# Tuning a nanobody against an ApeI dehydratase-like domain

The target, an ApeI dehydratase-like domain-containing protein from Gammaproteobacteria: MNPAAHATVLRIAANHPSLPGHFPGQPIVPGVVLIDCVLQEAERWLQRPVHVLALPNAKFTAPLLPDQAAELQLKLDADELRFTLSRDGAALAQGLFRIAPMGNAAA

The starting nanobody: EVQLVESGGGLVQPGGSLRLSCAASGGISSRNIYGWFRQAPGKEREFVAAIHSRVLLTAYADSVKGRFTISADNSKNTAYLQMNSLKPEDTAVYYCAKLNKDMKFDWGQGTLVTVSS

Folding the sequences together gives this model.
């Protein structure tokens, strides 16, 4: 049996308010913003809040520039929410969240 | 809308330490990112540190790595910046920021840090 999975496209606009002041001329999307976007997409996919208990693994292997499209893959297996972010077949980031069991959502 | 109040700034000698606090109040449920930025006179506001308060992932500007530590206490809706081994080039107004649901920063009013003999 395959775990539940979801794929979508993630893009953060060049005028994103979290980008100014980081790198003049060619800002990159900070890892903390990428993680927040991943969680937001997970909540949209699951149609419920995601209550993160831990992030034991997160690796950022290449930058994502503003307005670049990236492919986000999400896989949920029990309490493990895995993500992979890639562009043109190359990994940009990957990781694992441990999340709370169903019915433990917070507003 | 979230209100942010910074505290802990002041005058300190080179090599000294300060701890900044950013207390968040009001507003609705929002994204979980606190940031610290700083602006020296005549310069653009620059990134210092950020934390995702739910997963405790941190990021730092290269100029402060190993000297500054960002942390968060979600029970108090407060972020902290521990600044050690301060240098004169760390002199700036330090601003706390919090990312809201509209992907905009809410900003505090700033607290002045002066590192001088």
């Amino acid at each position: 049996m395959n775990p539940a999975a979801h794929a979508t496209v993630l893009r953060i606009a060049a005028n994103h308010p979290s980008l100014p002041g980081h790198f003049p001329g060619q800002p990159i999307v900070p890892g903390v913003v990428l993680i927040d976007c991943v969680l937001q997409e997970a909540e949209r996919w699951l149609q419920r809040p995601v209550h993160v208990l831990a992030l034991p693994n997160a690796k950022f292997t290449a930058p994502l520039l503003p307005d670049q499209a990236a492919e986000l893959q999400l896989k949920l297996d029990a309490d493990e929410l895995r993500f992979t972010l890639s562009r043109d077949g190359a990994a940009l980031a990957q990781g694992l969240f441990r999340i709370a069991p169903m019915g433990n959502a917070a507003a | 809308e979230v209100q942010l109040v910074e505290s802990g700034g002041g005058l300190v000698q080179p090599g000294g330490s300060l701890r900044l606090s950013c207390a968040a109040s009001g507003g609705i449920s929002s994204r979980n990112i606190y940031g610290w930025f700083r602006q020296a006179p005549g310069k653009e506001r620059e990134f210092v540190a950020a934390i995702h308060s739910r997963v405790l992932l941190t990021a730092y500007a290269d100029s402060v790595k190993g000297r500054f530590t960002i942390s968060a206490d979600n029970s108090k809706n407060t972020a902290y910046l521990q600044m050690n081994s301060l240098k004169p080039e760390d002199t700036a107004v330090y601003y706390c920021a919090k990312l809201n649901k509209d992907m905009k920063f809410d900003w505090g009013q700033g607290t002045l840090v002066t590192v001088s003999s």

The site combines a helical surface (target V32, V33, I35, D36, Q40) with F60 on a strand and loops bearing H16, P17, S18, H22, V50, V52 and L55. The binder's CDR1 and CDR2 meet the helical surface, while CDR3 reaches target residues 16 to 18. Numbering is sequential along each chain, not by an antibody scheme.

All structures and binding outcomes here are computed, with no measurements behind them. Each variant modifies the working design, the best so far, and is compared with it. Substitutions always concern the binder.

## Variant 1

Problem: What follows from H to T at position 52, V to S at 55 and T to H at 58, all in CDR2?

Solution: The predicted effect is negative, and no reliable pose emerges. Binder H52 originally hydrogen-bonds to target D36, and binder V55 rests against target V52 and L55. Smaller polar replacements may serve both spots poorly. Binder T58 only grazes the target.

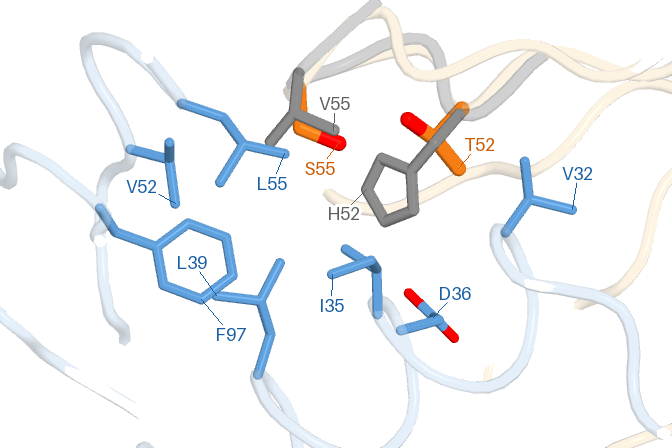
V to S at 55 and H to T at 52, overlaid on the earlier pose near target D36, V52 and L55, with old side chains gray, new ones orange and target residues blue. Here and below, any dashes link polar atoms that lie close in one sampled model; the description keeps to bonds found in a majority of the models.

## Variant 2

Problem: What about H to D at position 52 and V to T at 55 (CDR2), with K to G at 104 (CDR3)?

Solution: Predicted affinity is lower, with no dependable pose. Aspartate could repel target D36, while threonine brings a hydroxyl to the nonpolar target V52 and L55. Binder K104 has little contact to lose.

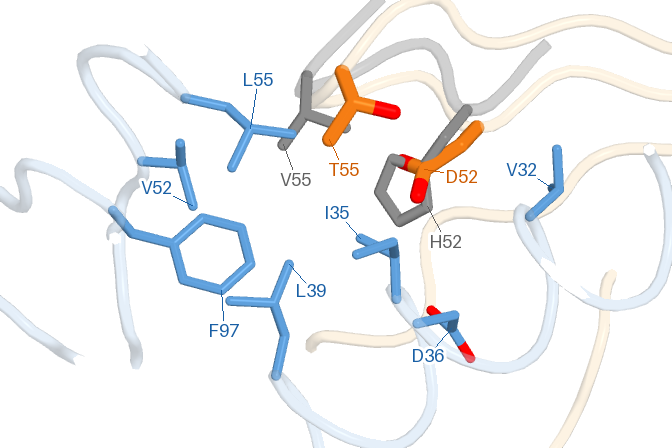
V to T at 55 and H to D at 52, near target D36, V52 and L55.

## Variant 3

Problem: How does H to L at position 52 (CDR2) fare with K to G at 101 and F to Y at 105 (CDR3)?

Solution: The trio is predicted to improve binding and becomes the working design. Binder L52 gives up the hydrogen bond but packs against target V32, I35 and D36, plausibly suiting this partly nonpolar surface. Binder Y105 keeps target S18 but loses P17, and position 101 makes no steady contact. The pose shifts, and binder R54 gains target L39 and a salt bridge to E43. No single substitution can be credited.

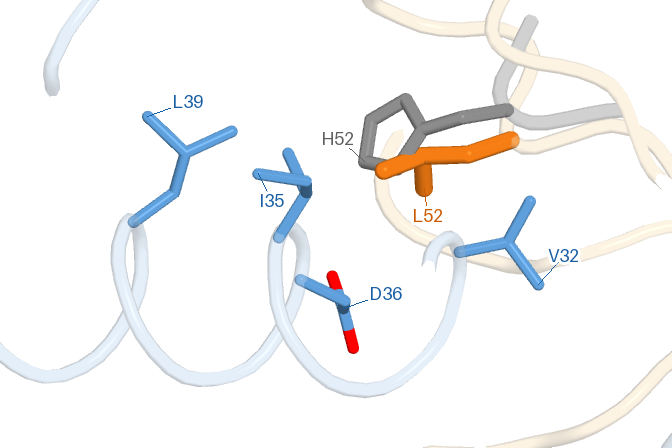
H to L at 52, beside target V32, I35, D36 and L39.

## Variant 4

Problem: What comes of I to L at position 33 (CDR1) and L to I at 57 (CDR2)?

Solution: This is a poorer predicted binder. In a shifted pose, binder L33 keeps target V32 and D36 but loses V33. Binder I57 adds target L55 to V32 and I35, and binder Y105 gains target P17. These mixed changes do not clearly explain the decline.

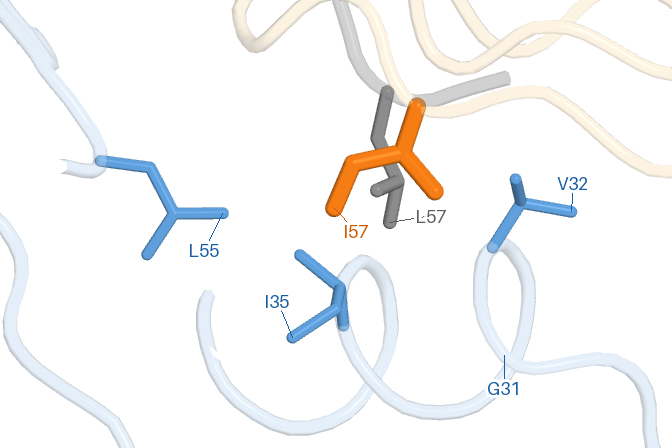
L to I at 57, near target V32, I35 and L55.

## Variant 5

Problem: What happens with R to F at position 31 (CDR1), L to Y at 52 (CDR2) and L to E at 99 (CDR3)?

Solution: Predicted affinity is much lower, and the pose is uncertain. In the working design, binder R31 lies against target Q40 and forms a salt bridge with E43, which phenylalanine cannot do. Tyrosine may crowd the helix where binder L52 fits. Binder L99 has no steady contact to lose.

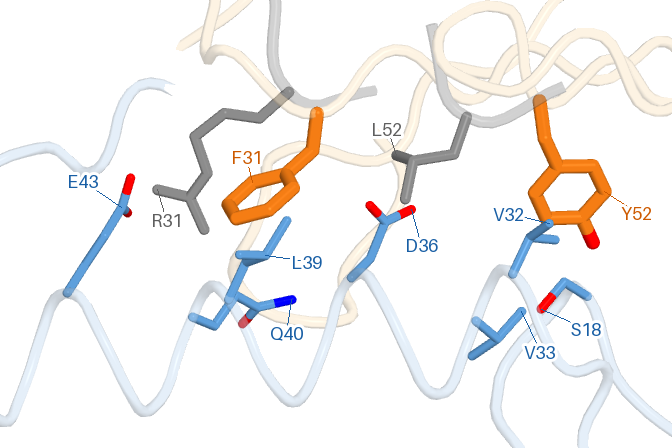
L to Y at 52 and R to F at 31, near target V32, D36, Q40 and E43.

## Variant 6

Problem: How does R to N at position 31 (CDR1) combine with L to I at 99 and Y to W at 105 (CDR3)?

Solution: The variant is less likely to bind, by the model. Binder N31 hydrogen-bonds to target D36 but loses the E43 salt bridge. Binder W105 adds target P17, binder I99 brushes target H16 and S18, and framework F47 gains target H22. The lost charge pair may outweigh these gains.

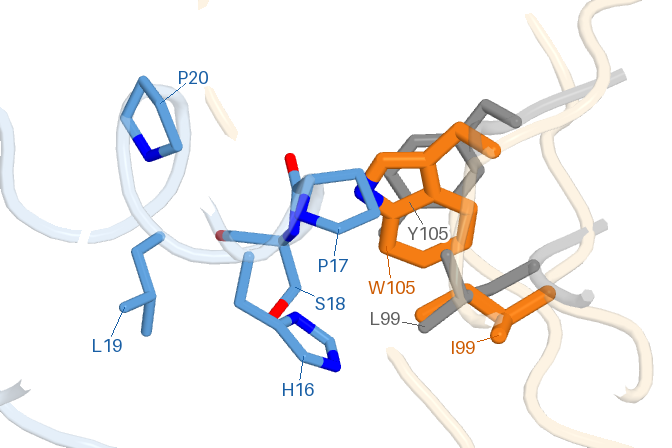
Y to W at 105 and L to I at 99, near target H16, P17 and S18.

## Variant 7

Problem: What results from R to K at positions 31 (CDR1) and 54 (CDR2), plus Y to L at 105 (CDR3)?

Solution: The predicted effect is strongly negative, leaving no trustworthy pose. Both arginines pair with target E43 in the working design. Lysine keeps the charge but has less reach and fewer hydrogen-bond donors. Removing the binder's ring beside target S18 could matter too.

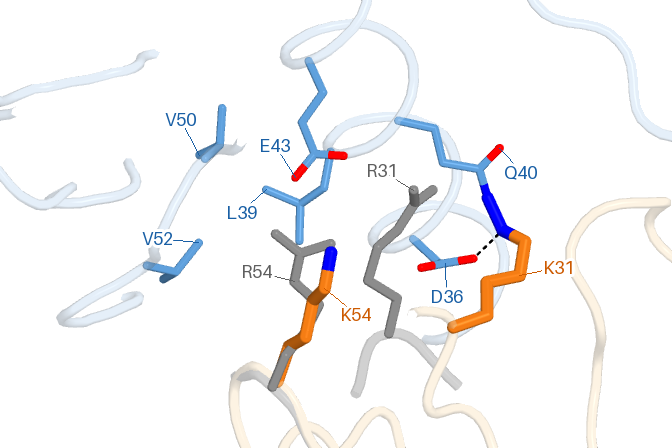
R to K at 54 and 31, near target L39, Q40, E43 and V50.

## Variant 8

Problem: What about R to Y at position 54 (CDR2) and Y to I at 105 (CDR3)?

Solution: This is a far poorer predicted binder, without a convincing pose. Tyrosine cannot reproduce binder R54's salt bridge to target E43, but position 105 also loses its ring again, so the cause remains open.

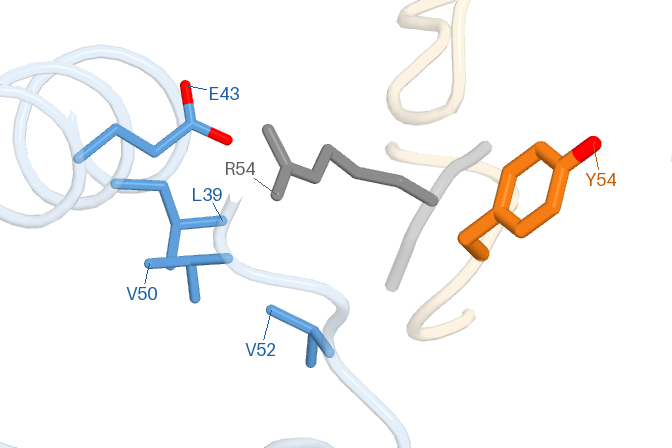
R to Y at 54, near target L39, E43 and V50.

## Variant 9

Problem: What do R to I at position 31 (CDR1) and Y to W at 105 (CDR3) do?

Solution: They are predicted to impair binding. Binder W105 contacts target S18 just as tyrosine does, whereas binder I31 only skims target D36 and Q40. As in variant 6, the missing E43 salt bridge is a plausible cause.

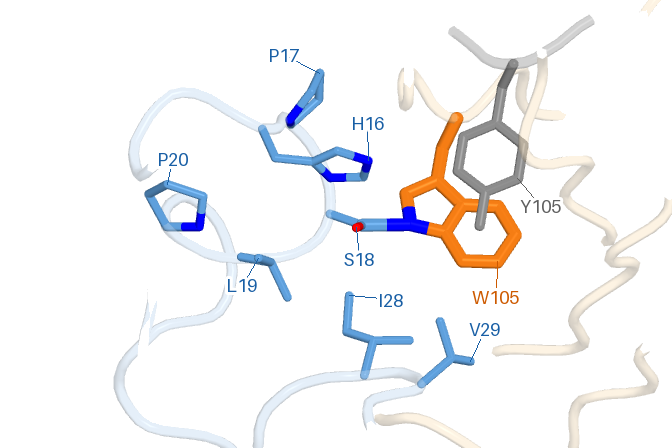
Y to W at 105, near target H16, P17 and S18.

## Variant 10

Problem: How do I to V at position 33 (CDR1), L to I at 52 (CDR2) and M to L at 103 (CDR3) fare?

Solution: Predicted affinity is far lower, and no pose is reliable. Binder I33 and L52 normally cover target V32 and D36, and shorter or differently branched side chains may fit badly there. Binder M103 hydrogen-bonds to target S18 through its backbone, which leucine could in principle preserve.

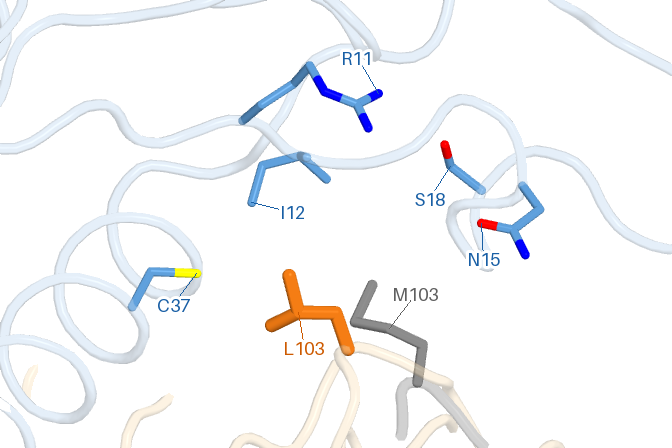
M to L at 103, near target I12, S18 and C37.

## Variant 11

Problem: What follows from R to F at position 31 (CDR1), L to V at 52 (CDR2) and Y to A at 105 (CDR3)?

Solution: By the model, binding is much less likely, and the pose is unresolved. The binder loses a charge facing target E43, reach toward I35 and a ring beside S18. Any of these could contribute.

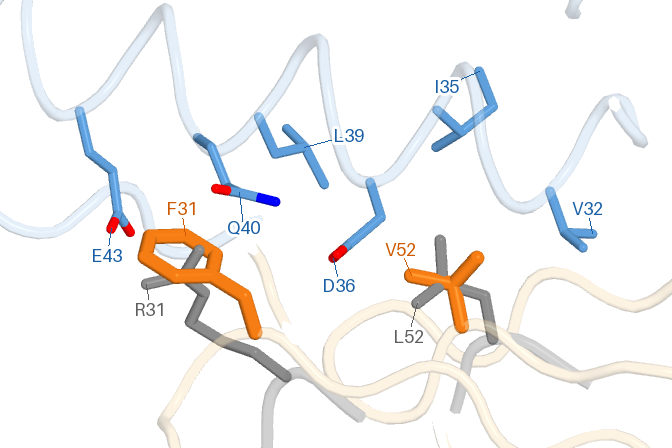
L to V at 52 and R to F at 31, near target I35, D36 and E43.

## Variant 12

Problem: What happens with N to Y at position 32 and I to L at 33 (CDR1), plus L to I at 57 (CDR2)?

Solution: The predicted effect is positive, making this the working design. Binder L33 holds target V32, V33 and D36, and binder I57 adds target L55. As the pose shifts, binder L52 loses target V32, but framework F37, E44 and F47 gain target P17, P20 and S18, respectively.

Only binder Y32 separates this from variant 4, so it makes the difference in this combination. It has no steady target contact and may act by shaping CDR1.

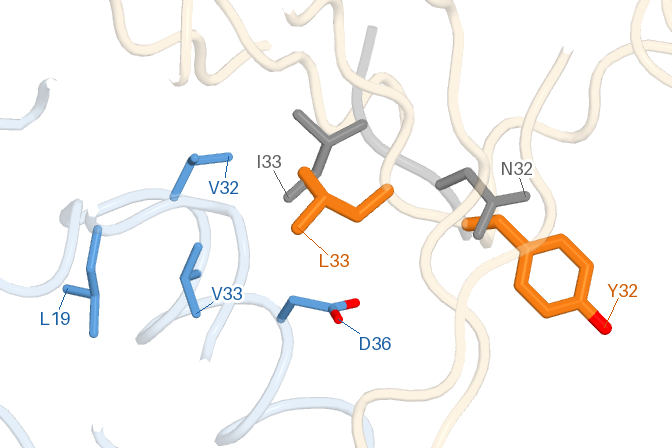
I to L at 33 and N to Y at 32, near target V32, V33 and D36.

## Variant 13

Problem: What comes of I to Y at position 51 and L to P at 52 (CDR2), with Y to E at 105 (CDR3)?

Solution: They are predicted to impair binding severely, with no credible pose. Proline may distort CDR2 where binder L52 meets target I35 and D36, and tyrosine adds bulk at a position that hardly reaches the target. Glutamate replaces binder Y105, which by now hydrogen-bonds to target H16 and rests on P17.

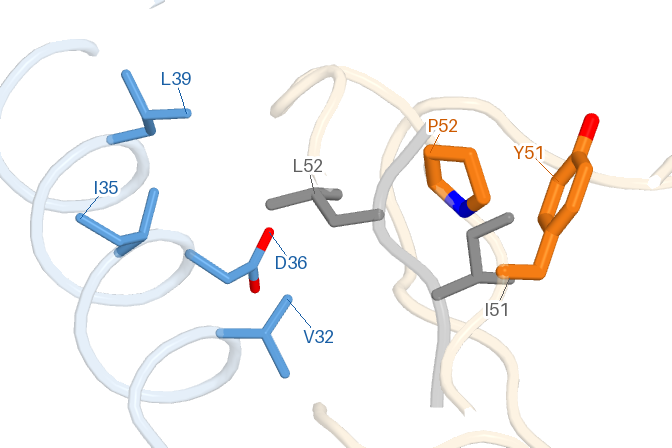
L to P at 52 and I to Y at 51, near target V32, I35 and D36.

## Variant 14

Problem: How does R to I at position 54 (CDR2) combine with Y to L at 105 (CDR3)?

Solution: Predicted affinity is much lower, with no settled pose. Isoleucine cannot supply binder R54's bonds to target E43 and the V50 backbone, nor leucine the hydrogen bond to target H16. As in variants 7 and 8, the two positions cannot be judged separately.

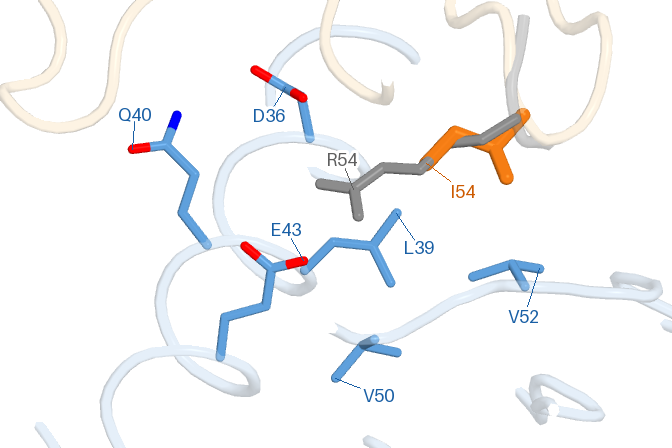
R to I at 54, near target L39, E43 and V50.

## Variant 15

Problem: What results from S to T at position 53 and R to G at 54, both in CDR2?

Solution: This is a better predicted binder and becomes the working design. Binder G54 just brushes target V52, and T53, like the serine, makes no steady contact. Binder R31 takes over the contact with target L39 and the hydrogen bond to the target V50 backbone, while binder L99 gains target P17. One arginine apparently suffices here, and glycine may leave it room.

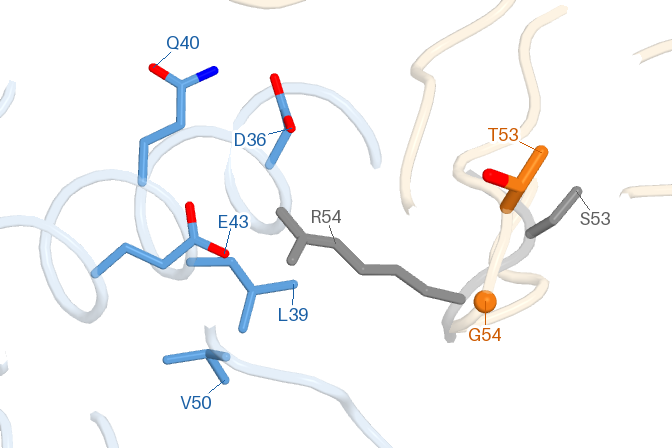
R to G at 54 and S to T at 53, near target L39, E43 and V50.

## Variant 16

Problem: What do V to I at position 55 (CDR2) and G to N at 101 (CDR3) do?

Solution: The predicted effect is strongly negative. Binder I55 still meets target V52 and L55, binder N101 grazes target Q40 and R44 instead of D36 and Q40, and binder L99 loses target P17. These modest changes hardly explain so large a drop.

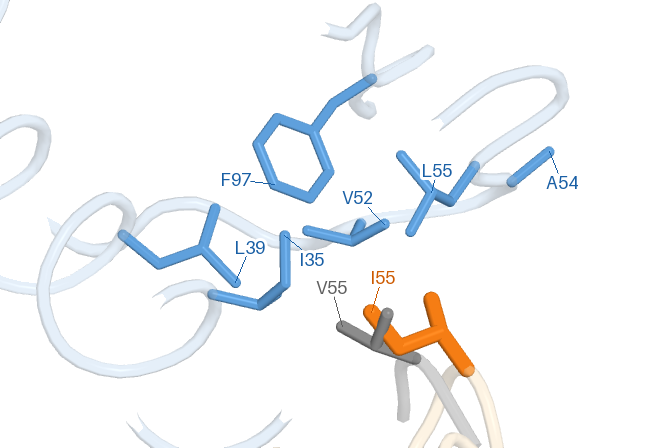
V to I at 55, near target I35, V52 and L55.

## Variant 17

Problem: What about S to T at position 30 and L to I at 33, both in CDR1?

Solution: The variant is far less likely to bind, by the model, and lacks a reliable pose. Binder S30 has no steady contact, while binder L33 covers target V32, V33 and D36. Isoleucine makes those same contacts in earlier designs, so contacts offer no explanation. Two β-branched residues might strain the loop.

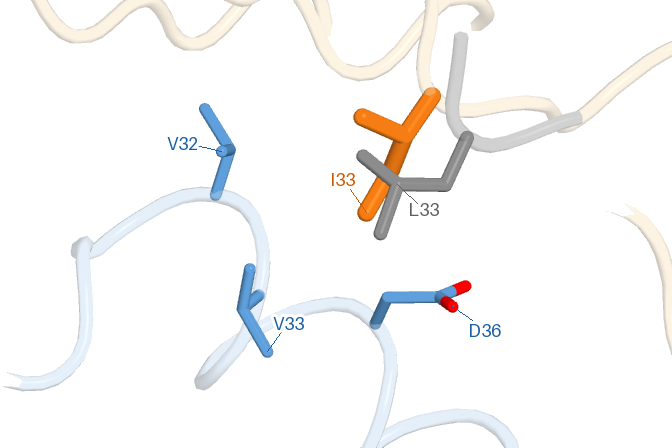
L to I at 33, beside target V32, V33 and D36.

## Variant 18

Problem: How do S to Y at position 30 and L to M at 33 (CDR1) fare with A to Q at 50 (CDR2)?

Solution: This is a much poorer predicted binder, its pose uncertain. Flexible methionine may fit the helix less snugly than leucine, glutamine could crowd target V32, which binder A50 just reaches, and tyrosine might disturb CDR1.

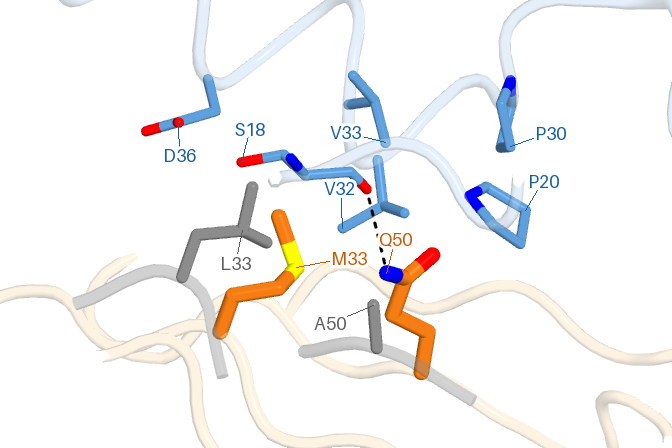
L to M at 33 and A to Q at 50, near target P30, V32, V33 and D36.

## Variant 19

Problem: What follows from D to A at position 102 and K to G at 104, both in CDR3?

Solution: Predicted affinity is lower. Neither original residue has a steady contact, and of the replacements only binder A102 touches the target, faintly, at R11, I12, H16 and C37. Binder S30 and G101 gain hydrogen bonds to target H51 and H16, respectively, and framework E46 meets target P20, but binder L99 loses target P17. The contacts leave the decline unexplained.

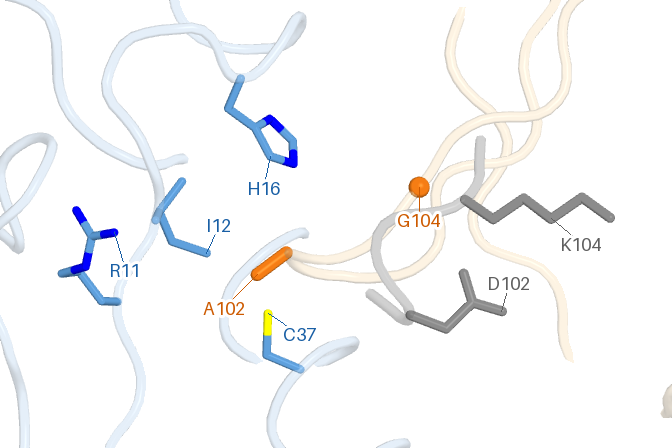
D to A at 102 and K to G at 104, with the old binder overlaid on the new pose near target R11, I12, H16 and C37.

## What this target wants

The best design is variant 15, which also carries the substitutions of variants 3 and 12. Its predicted affinity is far higher than the starting nanobody's, though confidence in its interface is only moderate.

Its sequence: EVQLVESGGGLVQPGGSLRLSCAASGGISSRYLYGWFRQAPGKEREFVAAILTGVLITAYADSVKGRFTISADNSKNTAYLQMNSLKPEDTAVYYCAKLNGDMKYDWGQGTLVTVSS

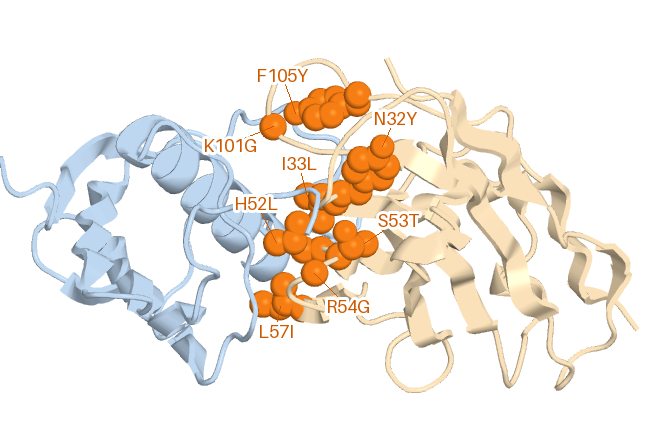
The final complex, with the target pale blue, the binder pale orange and side chains that differ from the start as orange spheres.

The predictions favor nonpolar side chains of the right shape against target V32, V33 and I35 and the neighbouring V52, L55 and F60. Binder L33, L52, V55 and I57 provide them, while binder N100 hydrogen-bonds to target D36. They also favor arginine at binder position 31, reaching target L39, E43 and the V50 backbone, with glycine at 54 alongside threonine at 53.

An aromatic residue is favored at binder position 105, where tyrosine joins L99 and framework F37 and W107 around target P17. Framework F47, E44 and D62 extend the interface along target S18, P20, H22 and F23. Binder Y32 appears to help indirectly.

The predictions argue against replacing binder R31, L52 or V55, or removing the ring at 105, even when the substitution looks conservative. Every variant doing so fares worse, although each carries several substitutions, so these cautions remain inferences.